Researcher: The target is a bacterial hemerythrin family protein, possibly a single domain of it: MSAIAWNDELELGLPLVDEQHRRLIDRYNELAAAYRRREPDDDLAQRLGILLECAVVHFNSEEALMASLGYAGLEEHREEHQDLLQRVRRFQAALAEGRQTITLPVLQYLQHWLLGHVRGADSDFARAARRLAAEALVAQPS

The starting binder is an antibody Fv: VH: EVQLVESGGGLVQPGGSLRLSCAASGFDVFDKKMHWVRQAPGKGLEWVASIRVYSERTYYADSVKGRFTISADTSKNTAYLQMNSLRAEDTAVYYCARLGDDRELDYWGQGTLVTVSS VL: DIQMTQSPSSLSASVGDRVTITCRASQSINNALAWYQQKPGKAPKLLIYSASSLQSGVPSRFSGSRSGTDFTLTISSLQPEDFATYYCQQGKRSPYTFGQGTKVEIK

Structure prediction before any mutation:
């Protein structure tokens, strides 16, 4: 299980979003490291909860930015966020009931989701946001 | 440069199956939402299916739900459309296309013809 | 589902004419409206994205506009190569519906 190394491909050029993405990646890397150290299942579950809380804050902030700019992809982007949250919450319930444990495939899913979402959908938004912000400044009547 | 090349079209009997491929170059299908759009002879464009690979999210038109499956193989940078229980009304040219930053389909393949006939 | 009502279904025009094609969305799609041109036997080609932004390499005689849920494609001076079928599409959410198309024919 490899850590996600921050690199230029993850930088979107939106300082608040980039900072939040760094925090998410840090929480993921901490969970992955704890798994490699063979920390107890309860400790791994708590770390997953911390990652999820960080994700909720970020998703709300990102969606608010999209709404303020009139980004046309907001609804689909929100659906992607909600799908991940629902999957993780169902998994957390299974952890709490002893029906599941955090495994390598779970960590791989989270890693792939985080990388793909940042490089894909969030990158698409970042490019559109720069155009939308420029248009809003030009279009201001007064 | 960005290219999309469809393949796998052909003649098939009703109730049959066919798998279409969309080979991409110039970008990773992992990072982009991929679409299939079809056009029946003499008719307009109809969106069929979409995939966001990293999130495992797939989307289907009602006309194909339960019969078609969209998928991707990131190692081959290729999207697929598995078409089962084919009907005459599925006869069309099938295009793959990529979703651009502003929700437009910015690159299209050349299309592949699927004919469903007895 | 978001319905796209495109009109007219066909029109006849002469070289040099101003041509206007409209699409109405059944609900708000913000600026998630694209226009495509399709010639017989060819894949659709993107003309306009974000309702009014011109795709690179597309002649400036093409323009798009939006008023609420009403969208317009305008060709300011029709050229021989513009005889084709035009489609609008909403990109806001699935199903990503197209208008029915407008065939522009030579008069």
């Amino acid at each position: 299980m490899s850590a996600i190394a921050w690199n230029d491909e993850l930088e979107l050029g939106l300082p608040l979003v980039d900072e939040q993405h760094r925090r998410l990646i840090d929480r993921y890397n901490e969970l992955a490291a704890a798994y490699r150290r063979r920390e107890p299942d309860d400790d791994l579950a708590q770390r997953l909860g911390i990652l999820l809380e960080c994700a909720v804050v970020h998703f709300n902030s990102e969606e608010a930015l999209m709404a303020s700019l009139g980004y046309a992809g907001l609804e689909e982007h929100r659906e992607e966020h909600q799908d991940l949250l629902q999957r993780v919450r169902r998994f957390q319930a299974a952890l709490a009931e002893g029906r599941q444990t955090i495994t390598l495939p779970v960590l791989q899913y989270l890693q792939h989701w985080l990388l793909g979402h940042v490089r894909g959908a969030d990158s698409d938004f970042a490019r559109a946001a720069r155009r939308l912000a420029a248009e809003a400044l030009v279009a201001q009547p007064s | 440069e960005v290219q999309l090349v469809e393949s796998g079209g052909g003649l098939v009997q009703p109730g049959g199956s066919l798998r279409l491929s969309c080979a991409a170059s110039g970008f990773d299908v992992f990072d982009k939402k991929m679409h299939w759009v079809r056009q029946a002879p003499g008719k307009g464009l109809e969106w069929v299916a979409s995939i966001r690979v990293y999130s495992e999210r797939t989307y289907y038109a009602d006309s194909v739900k339960g019969r078609f499956t969209i998928s991707a193989d990131t190692s081959k940078n290729t999207a697929y459309l598995q078409m089962n229980s084919l009907r005459a009304e599925d006869t069309a040219v099938y295009y793959c296309a990529r979703l651009g930053d502003d929700r437009e389909l910015d690159y299209w393949g050349q299309g592949t013809l699927v004919t469903v006939s007895s | 589902d978001i319905q796209m009502t495109q009109s007219p279904s066909s029109l006849s025009a002469s070289v040099g004419d101003r041509v206007t094609i409209t699409c109405r969305a059944s609900q708000s799609i913000n600026n998630a409206l694209a226009w495509y041109q399709q010639k017989p036997g060819k894949a659709p080609k993107l003309l306009i994205y974000s309702a009014s932004s011109l795709q690179s390499g597309v002649p400036s005689r093409f323009s798009g506009s939006r008023s609420g849920t009403d969208f317009t494609l305008t060709i300011s001076s029709l050229q021989p190569e513009d005889f084709a079928t035009y489609y609008c599409q909403q990109g806001k959410r699935s199903p990503y519906t197209f208008g029915q198309g407008t065939k522009v024919e030579i008069k």

How does it sit on the target?

Modeller: The structures and outcomes here are computed rather than measured, so read every effect on binding as a prediction. Numbering runs sequentially along each chain, without an antibody scheme.

The Fv covers a highly charged, mostly helical surface. Heavy-chain K33 and R103 form salt bridges with target E76, heavy-chain R52 with target E80, heavy-chain R57 with target E79 and D83, and heavy-chain K32 with target D124. Heavy-chain D31, E56, D101 and D102 pair with target R119, R87, R127 and R131, respectively.

Among these charges, heavy-chain F30 rests on target H112 and G116, while heavy-chain Y54 hydrogen-bonds to target E80 and lies against W113, G116 and H117. Light-chain R93 pairs with target E75, and light-chain Y96 hydrogen-bonds to target E76. This design is our initial reference.

Researcher: What happens with heavy-chain K to Y at position 32, together with R to W at position 103?

Modeller: The pair is predicted to be very harmful. In the reference, the lysine pairs with target D124, and the arginine pairs with target E76 while touching G73. The variant cannot be placed reliably, so its contacts are unknown. Replacing positive charges with bulky rings probably suits these acidic sites poorly, but neither change can be blamed individually.

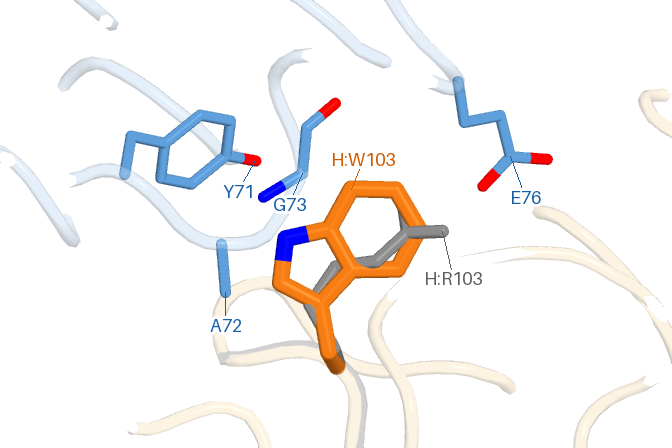
Heavy-chain R to W at position 103, overlaid on the reference pose, with the old side chain gray, the new one orange, and target Y71, A72, G73 and E76 blue. Each close-up shows one of several predicted models, with close polar atoms joined by dashes; the text follows the consensus of the predictions, so the two can differ.

Researcher: And heavy-chain S to G at position 55 with light-chain N to D at position 30?

Modeller: That gives a large predicted loss. The serine only grazes the target around E80 and W113, and the asparagine brushes the target loop from G70 to A72. No dependable pose emerges afterwards, and such faint starting contacts do not explain why.

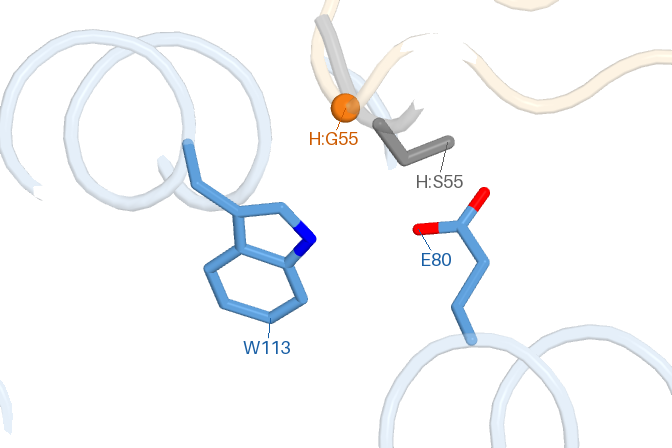
Heavy-chain S to G at position 55, overlaid on the reference pose near target E80 and W113.

Researcher: How about heavy-chain V to G at position 53?

Modeller: It is predicted to be damaging. Neither residue holds a steady contact with the target, and heavy-chain R52 even gains contacts with target A121 and D124. The cause may lie within the binder, where valine could support a CDR-H2 shape that flexible glycine does not.

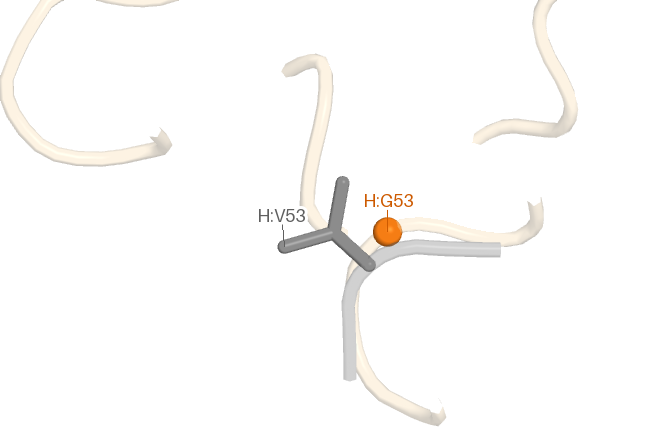
Heavy-chain V to G at position 53, with no target residue close enough to draw.

Researcher: What does heavy-chain R to G at position 52 do?

Modeller: The change is predicted to be harmful. Arginine forms a salt bridge with target E80, whereas glycine has no side chain to reach it. Losing that charge pairing is the likely cost, and the starting design remains the reference.

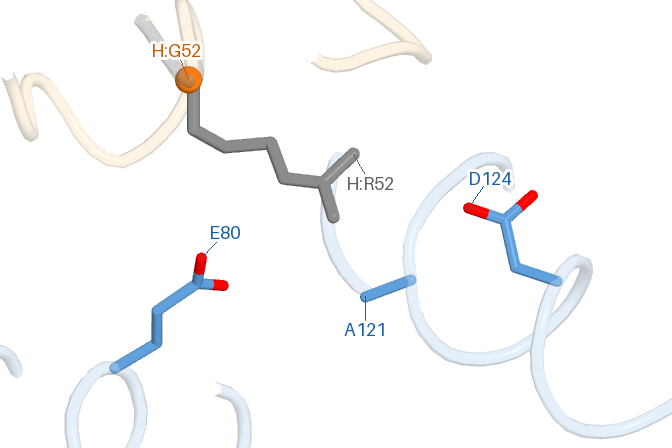
Heavy-chain R to G at position 52, with target E80, A121 and D124.

Researcher: What about light-chain N to S at position 30, plus K to Y at position 92?

Modeller: Together they are predicted to be advantageous, and this variant becomes the reference. The serine settles against target A72, which the asparagine only brushes. In CDR-L3, the lysine hardly engages target E75 or E76 despite its complementary charge, while the tyrosine rests on E75. The closer fit may outweigh what disappears: the salt bridge from light-chain R93 to target E75, and the contact of heavy-chain R57 with target E80. The credit belongs to the pair.

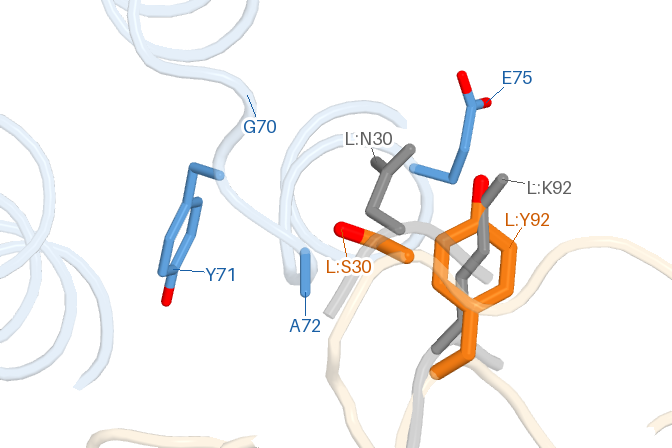
Light-chain K to Y at position 92 and N to S at position 30, with target G70, Y71, A72 and E75.

Researcher: How does heavy-chain K to S at position 32 fare?

Modeller: It brings a predicted loss. Serine makes no lasting target contact, so the salt bridge to target D124 goes, and several contacts shift elsewhere. Although the lysine sits near the like charge of target R127, its pairing with D124 seems worth that repulsion.

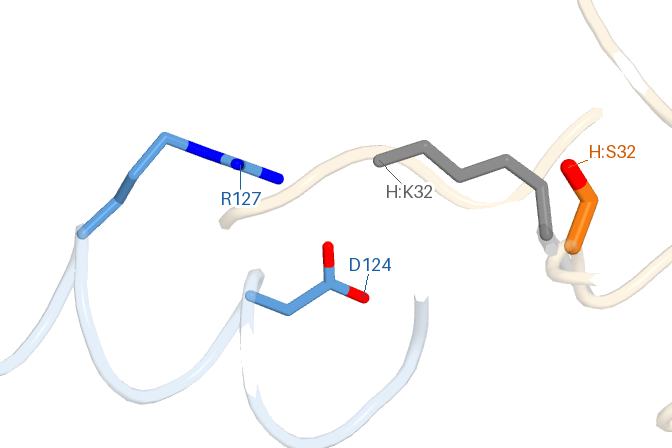
Heavy-chain K to S at position 32, beside target D124 and R127.

Researcher: And heavy-chain K to E at position 32, combined with Y to H at position 54?

Modeller: This is predicted to be severely damaging. The variant has no trustworthy placement, so I can only reason from the reference. Glutamate would face the like charge of target D124, and histidine may be too short to reproduce the tyrosine's bond to target E80. Either or both could be responsible.

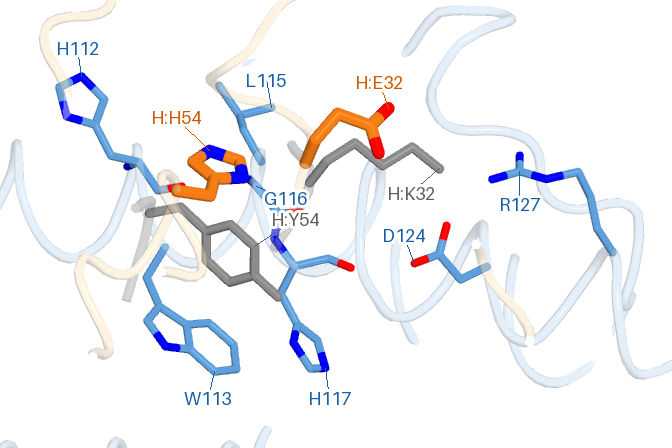
Heavy-chain Y to H at position 54 and K to E at position 32, overlaid on the reference pose near target W113, G116, H117, D124 and R127.

Researcher: What comes of light-chain A to G at position 32?

Modeller: A predicted gain, which is carried into the reference. Both residues merely skim target A72, and the differences appear elsewhere. Heavy-chain D101 gains a backbone hydrogen bond to target Y71 and presses against D124, while light-chain Y49, a framework residue, meets target R131. Removing the methyl group may let neighbouring parts of the Fv settle closer.

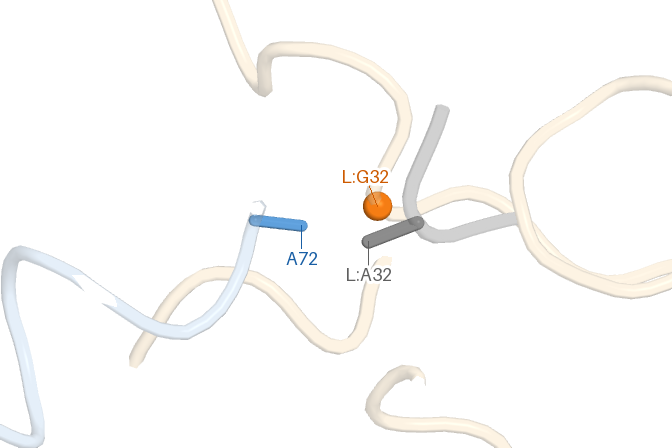
Light-chain A to G at position 32, next to target A72.

Researcher: What if heavy-chain S to G at position 55 comes alone?

Modeller: It is predicted to be very harmful by itself. The serine has only glancing contact with target D83, R87, Y109 and W113, yet the glycine variant finds no convincing pose. Extra flexibility in CDR-H2 is a possible cause. This change could account for the earlier loss alongside light-chain D30, whose own effect stays unknown.

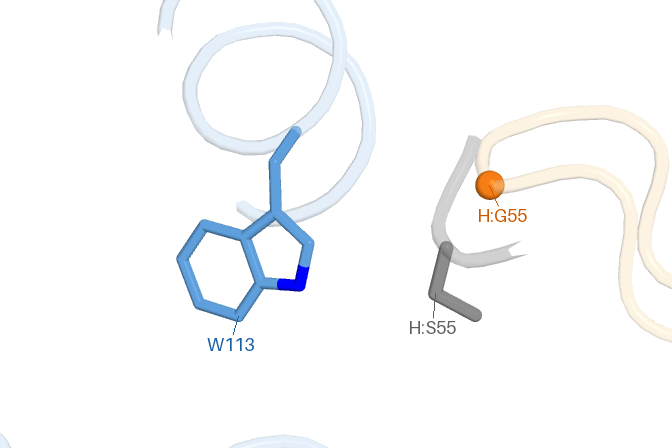
Heavy-chain S to G at position 55, near target W113.

Researcher: How about heavy-chain D to I at position 31?

Modeller: That is predicted to be helpful, and the isoleucine joins the reference. Aspartate both touches target R119 and forms a salt bridge with it. Isoleucine keeps the contact without the charge, and light-chain S53 gains a hydrogen bond to target E135. Arginine has a long hydrocarbon stem, which may suit a nonpolar neighbour here.

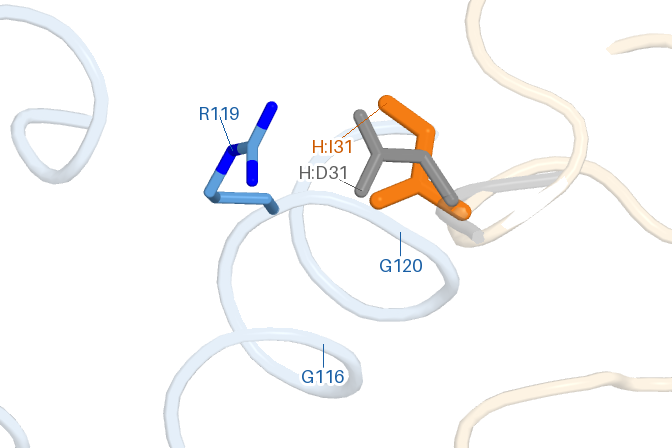
Heavy-chain D to I at position 31, with target G116, R119 and G120.

Researcher: And heavy-chain R to G at position 57?

Modeller: It is predicted to be tolerated, with no clear difference, so the reference keeps its arginine. The salt bridges to target E79 and D83 vanish, and glycine puts nothing in their place. Perhaps water competes so well for these charges that pairing them adds little.

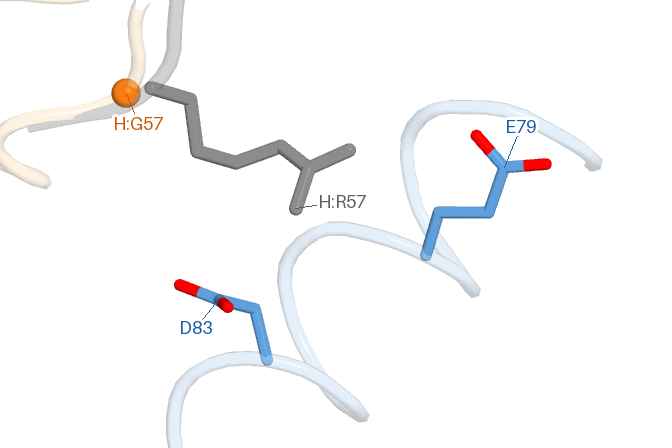
Heavy-chain R to G at position 57, with target E79 and D83.

Researcher: What about light-chain S to N at position 30, with S to T at position 52?

Modeller: The combination is predicted to be harmless but no better, and the reference stands. By now, light-chain S30 hydrogen-bonds to the backbone of target G70, whereas asparagine only grazes G70 and Y71. Neither residue at position 52 engages the target steadily. This hints that light-chain Y92 matters more in the earlier paired gain, though no variant isolates it.

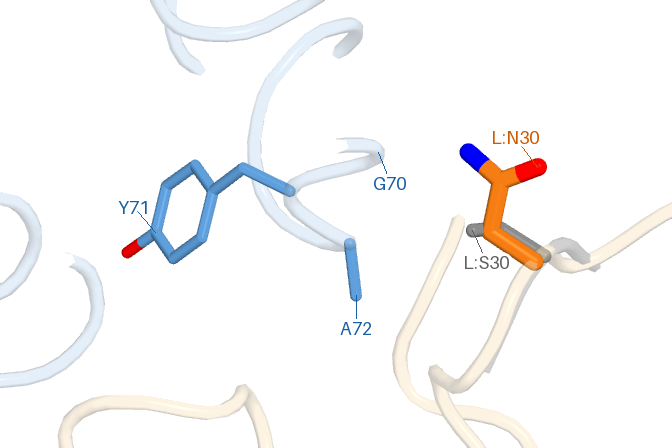
Light-chain S to N at position 30, beside target G70, Y71 and A72.

Researcher: What follows from heavy-chain S to K at position 55 and light-chain R to Y at position 93?

Modeller: The result is a predicted loss. In the current reference the serine rests on target E80. Lysine also reaches target D83 and W113 and makes a backbone hydrogen bond to R87. However, heavy-chain E56 loses its salt bridge to target R87, and heavy-chain R57 ends up against that like charge. The light-chain tyrosine touches target E75 but cannot keep the arginine's salt bridge to it. Disturbed charge pairing may outweigh the added contact, with either change at fault.

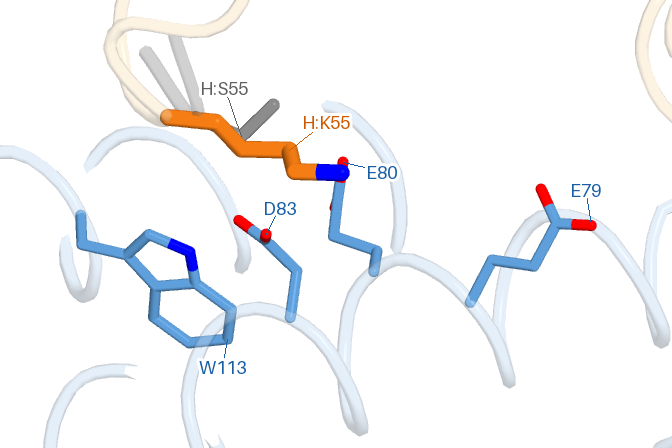
Heavy-chain S to K at position 55, with target E79, E80, D83 and W113.

Researcher: How does heavy-chain I to T at position 31 compare?

Modeller: It is predicted to be neutral, so isoleucine stays. Threonine still lies against target R119 and also meets G120, while light-chain S53 loses its bond to target E135. Both side chains are uncharged and branch near the backbone, so that shape may matter more than being strongly hydrophobic.

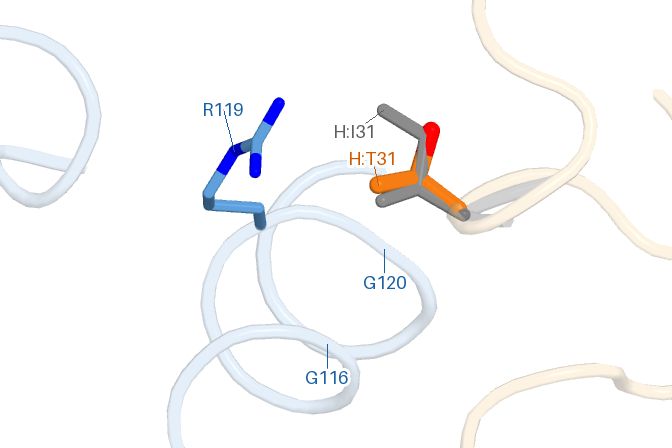
Heavy-chain I to T at position 31, with target G116, R119 and G120.

Researcher: And heavy-chain Y to F at position 54?

Modeller: This change is predicted to be damaging. The tyrosine hydrogen-bonds to target E80 and the backbone of A121. Phenylalanine keeps a ring against target G116 and H117 and touches W113, but those bonds disappear. Since the residues differ only by a hydroxyl, that group appears to matter.

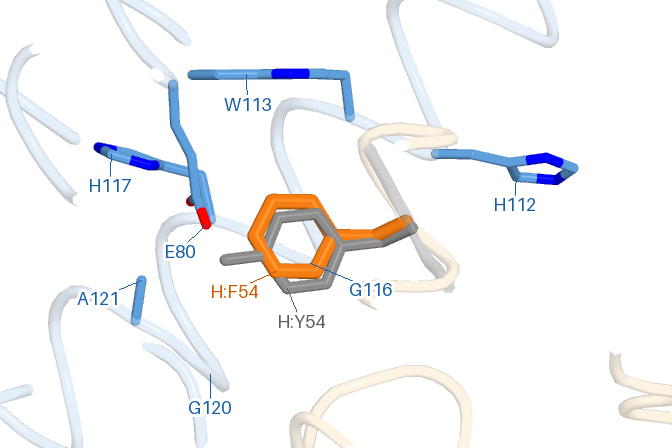
Heavy-chain Y to F at position 54, with target E80, W113, G116, H117 and A121.

Researcher: What about heavy-chain F to S at position 30, plus Y to T at position 54?

Modeller: The predicted loss is large. Serine gives up the phenylalanine's contact with target H112 and G116, and threonine retains only target G116 from the tyrosine's partners. Farther away, heavy-chain D101 loses its bond to target Y71. The small side chains probably leave this helix poorly covered, although their separate shares are unknown.

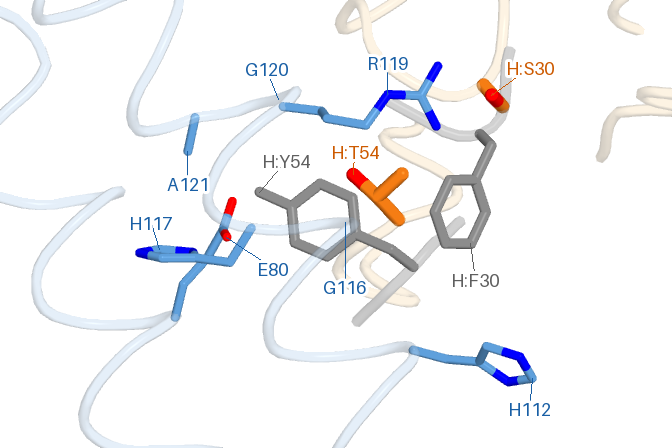
Heavy-chain Y to T at position 54 and F to S at position 30, with target E80, H112, G116, H117 and A121.

Researcher: Which design comes out best overall?

Modeller: The one carrying light-chain S30, G32 and Y92 with heavy-chain I31. It shows a large predicted gain over the start, and its interface is modelled with confidence: VH: EVQLVESGGGLVQPGGSLRLSCAASGFDVFIKKMHWVRQAPGKGLEWVASIRVYSERTYYADSVKGRFTISADTSKNTAYLQMNSLRAEDTAVYYCARLGDDRELDYWGQGTLVTVSS VL: DIQMTQSPSSLSASVGDRVTITCRASQSISNGLAWYQQKPGKAPKLLIYSASSLQSGVPSRFSGSRSGTDFTLTISSLQPEDFATYYCQQGYRSPYTFGQGTKVEIK

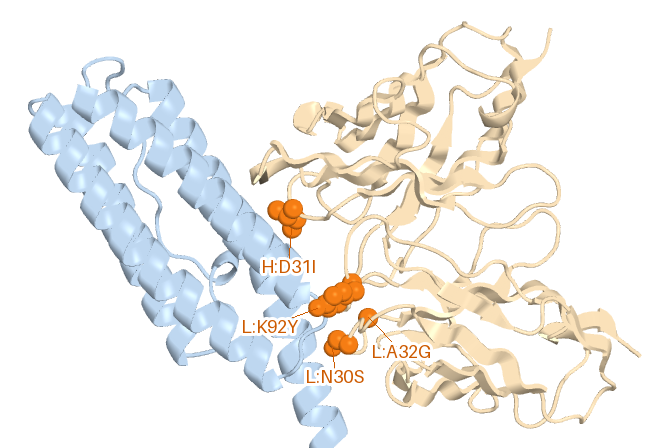
The whole final complex, with the target pale blue, the binder pale orange and side chains that differ from the start as orange spheres.

Researcher: So what does this target want from a binder?

Modeller: On the heavy chain, the predictions favor tyrosine at position 54, with both ring and hydroxyl, and positive residues at 32 and 52 facing target D124 and E80. Heavy-chain F30 and R103 look worth keeping, though each is altered only in a pair. Heavy-chain position 31 suits an uncharged, branched residue against target R119. On the light chain, they favor glycine at 32 and the combination of serine at 30 with tyrosine at 92, beside target A72 and E75.

They argue against glycine at heavy-chain positions 52, 53 and especially 55, even where direct contact is slight, and against shrinking the aromatic residues over target G116. Salt bridges need judging individually: those from heavy-chain D31 and R57 appear dispensable, while the predictions favor preserving those from heavy-chain K32 and R52.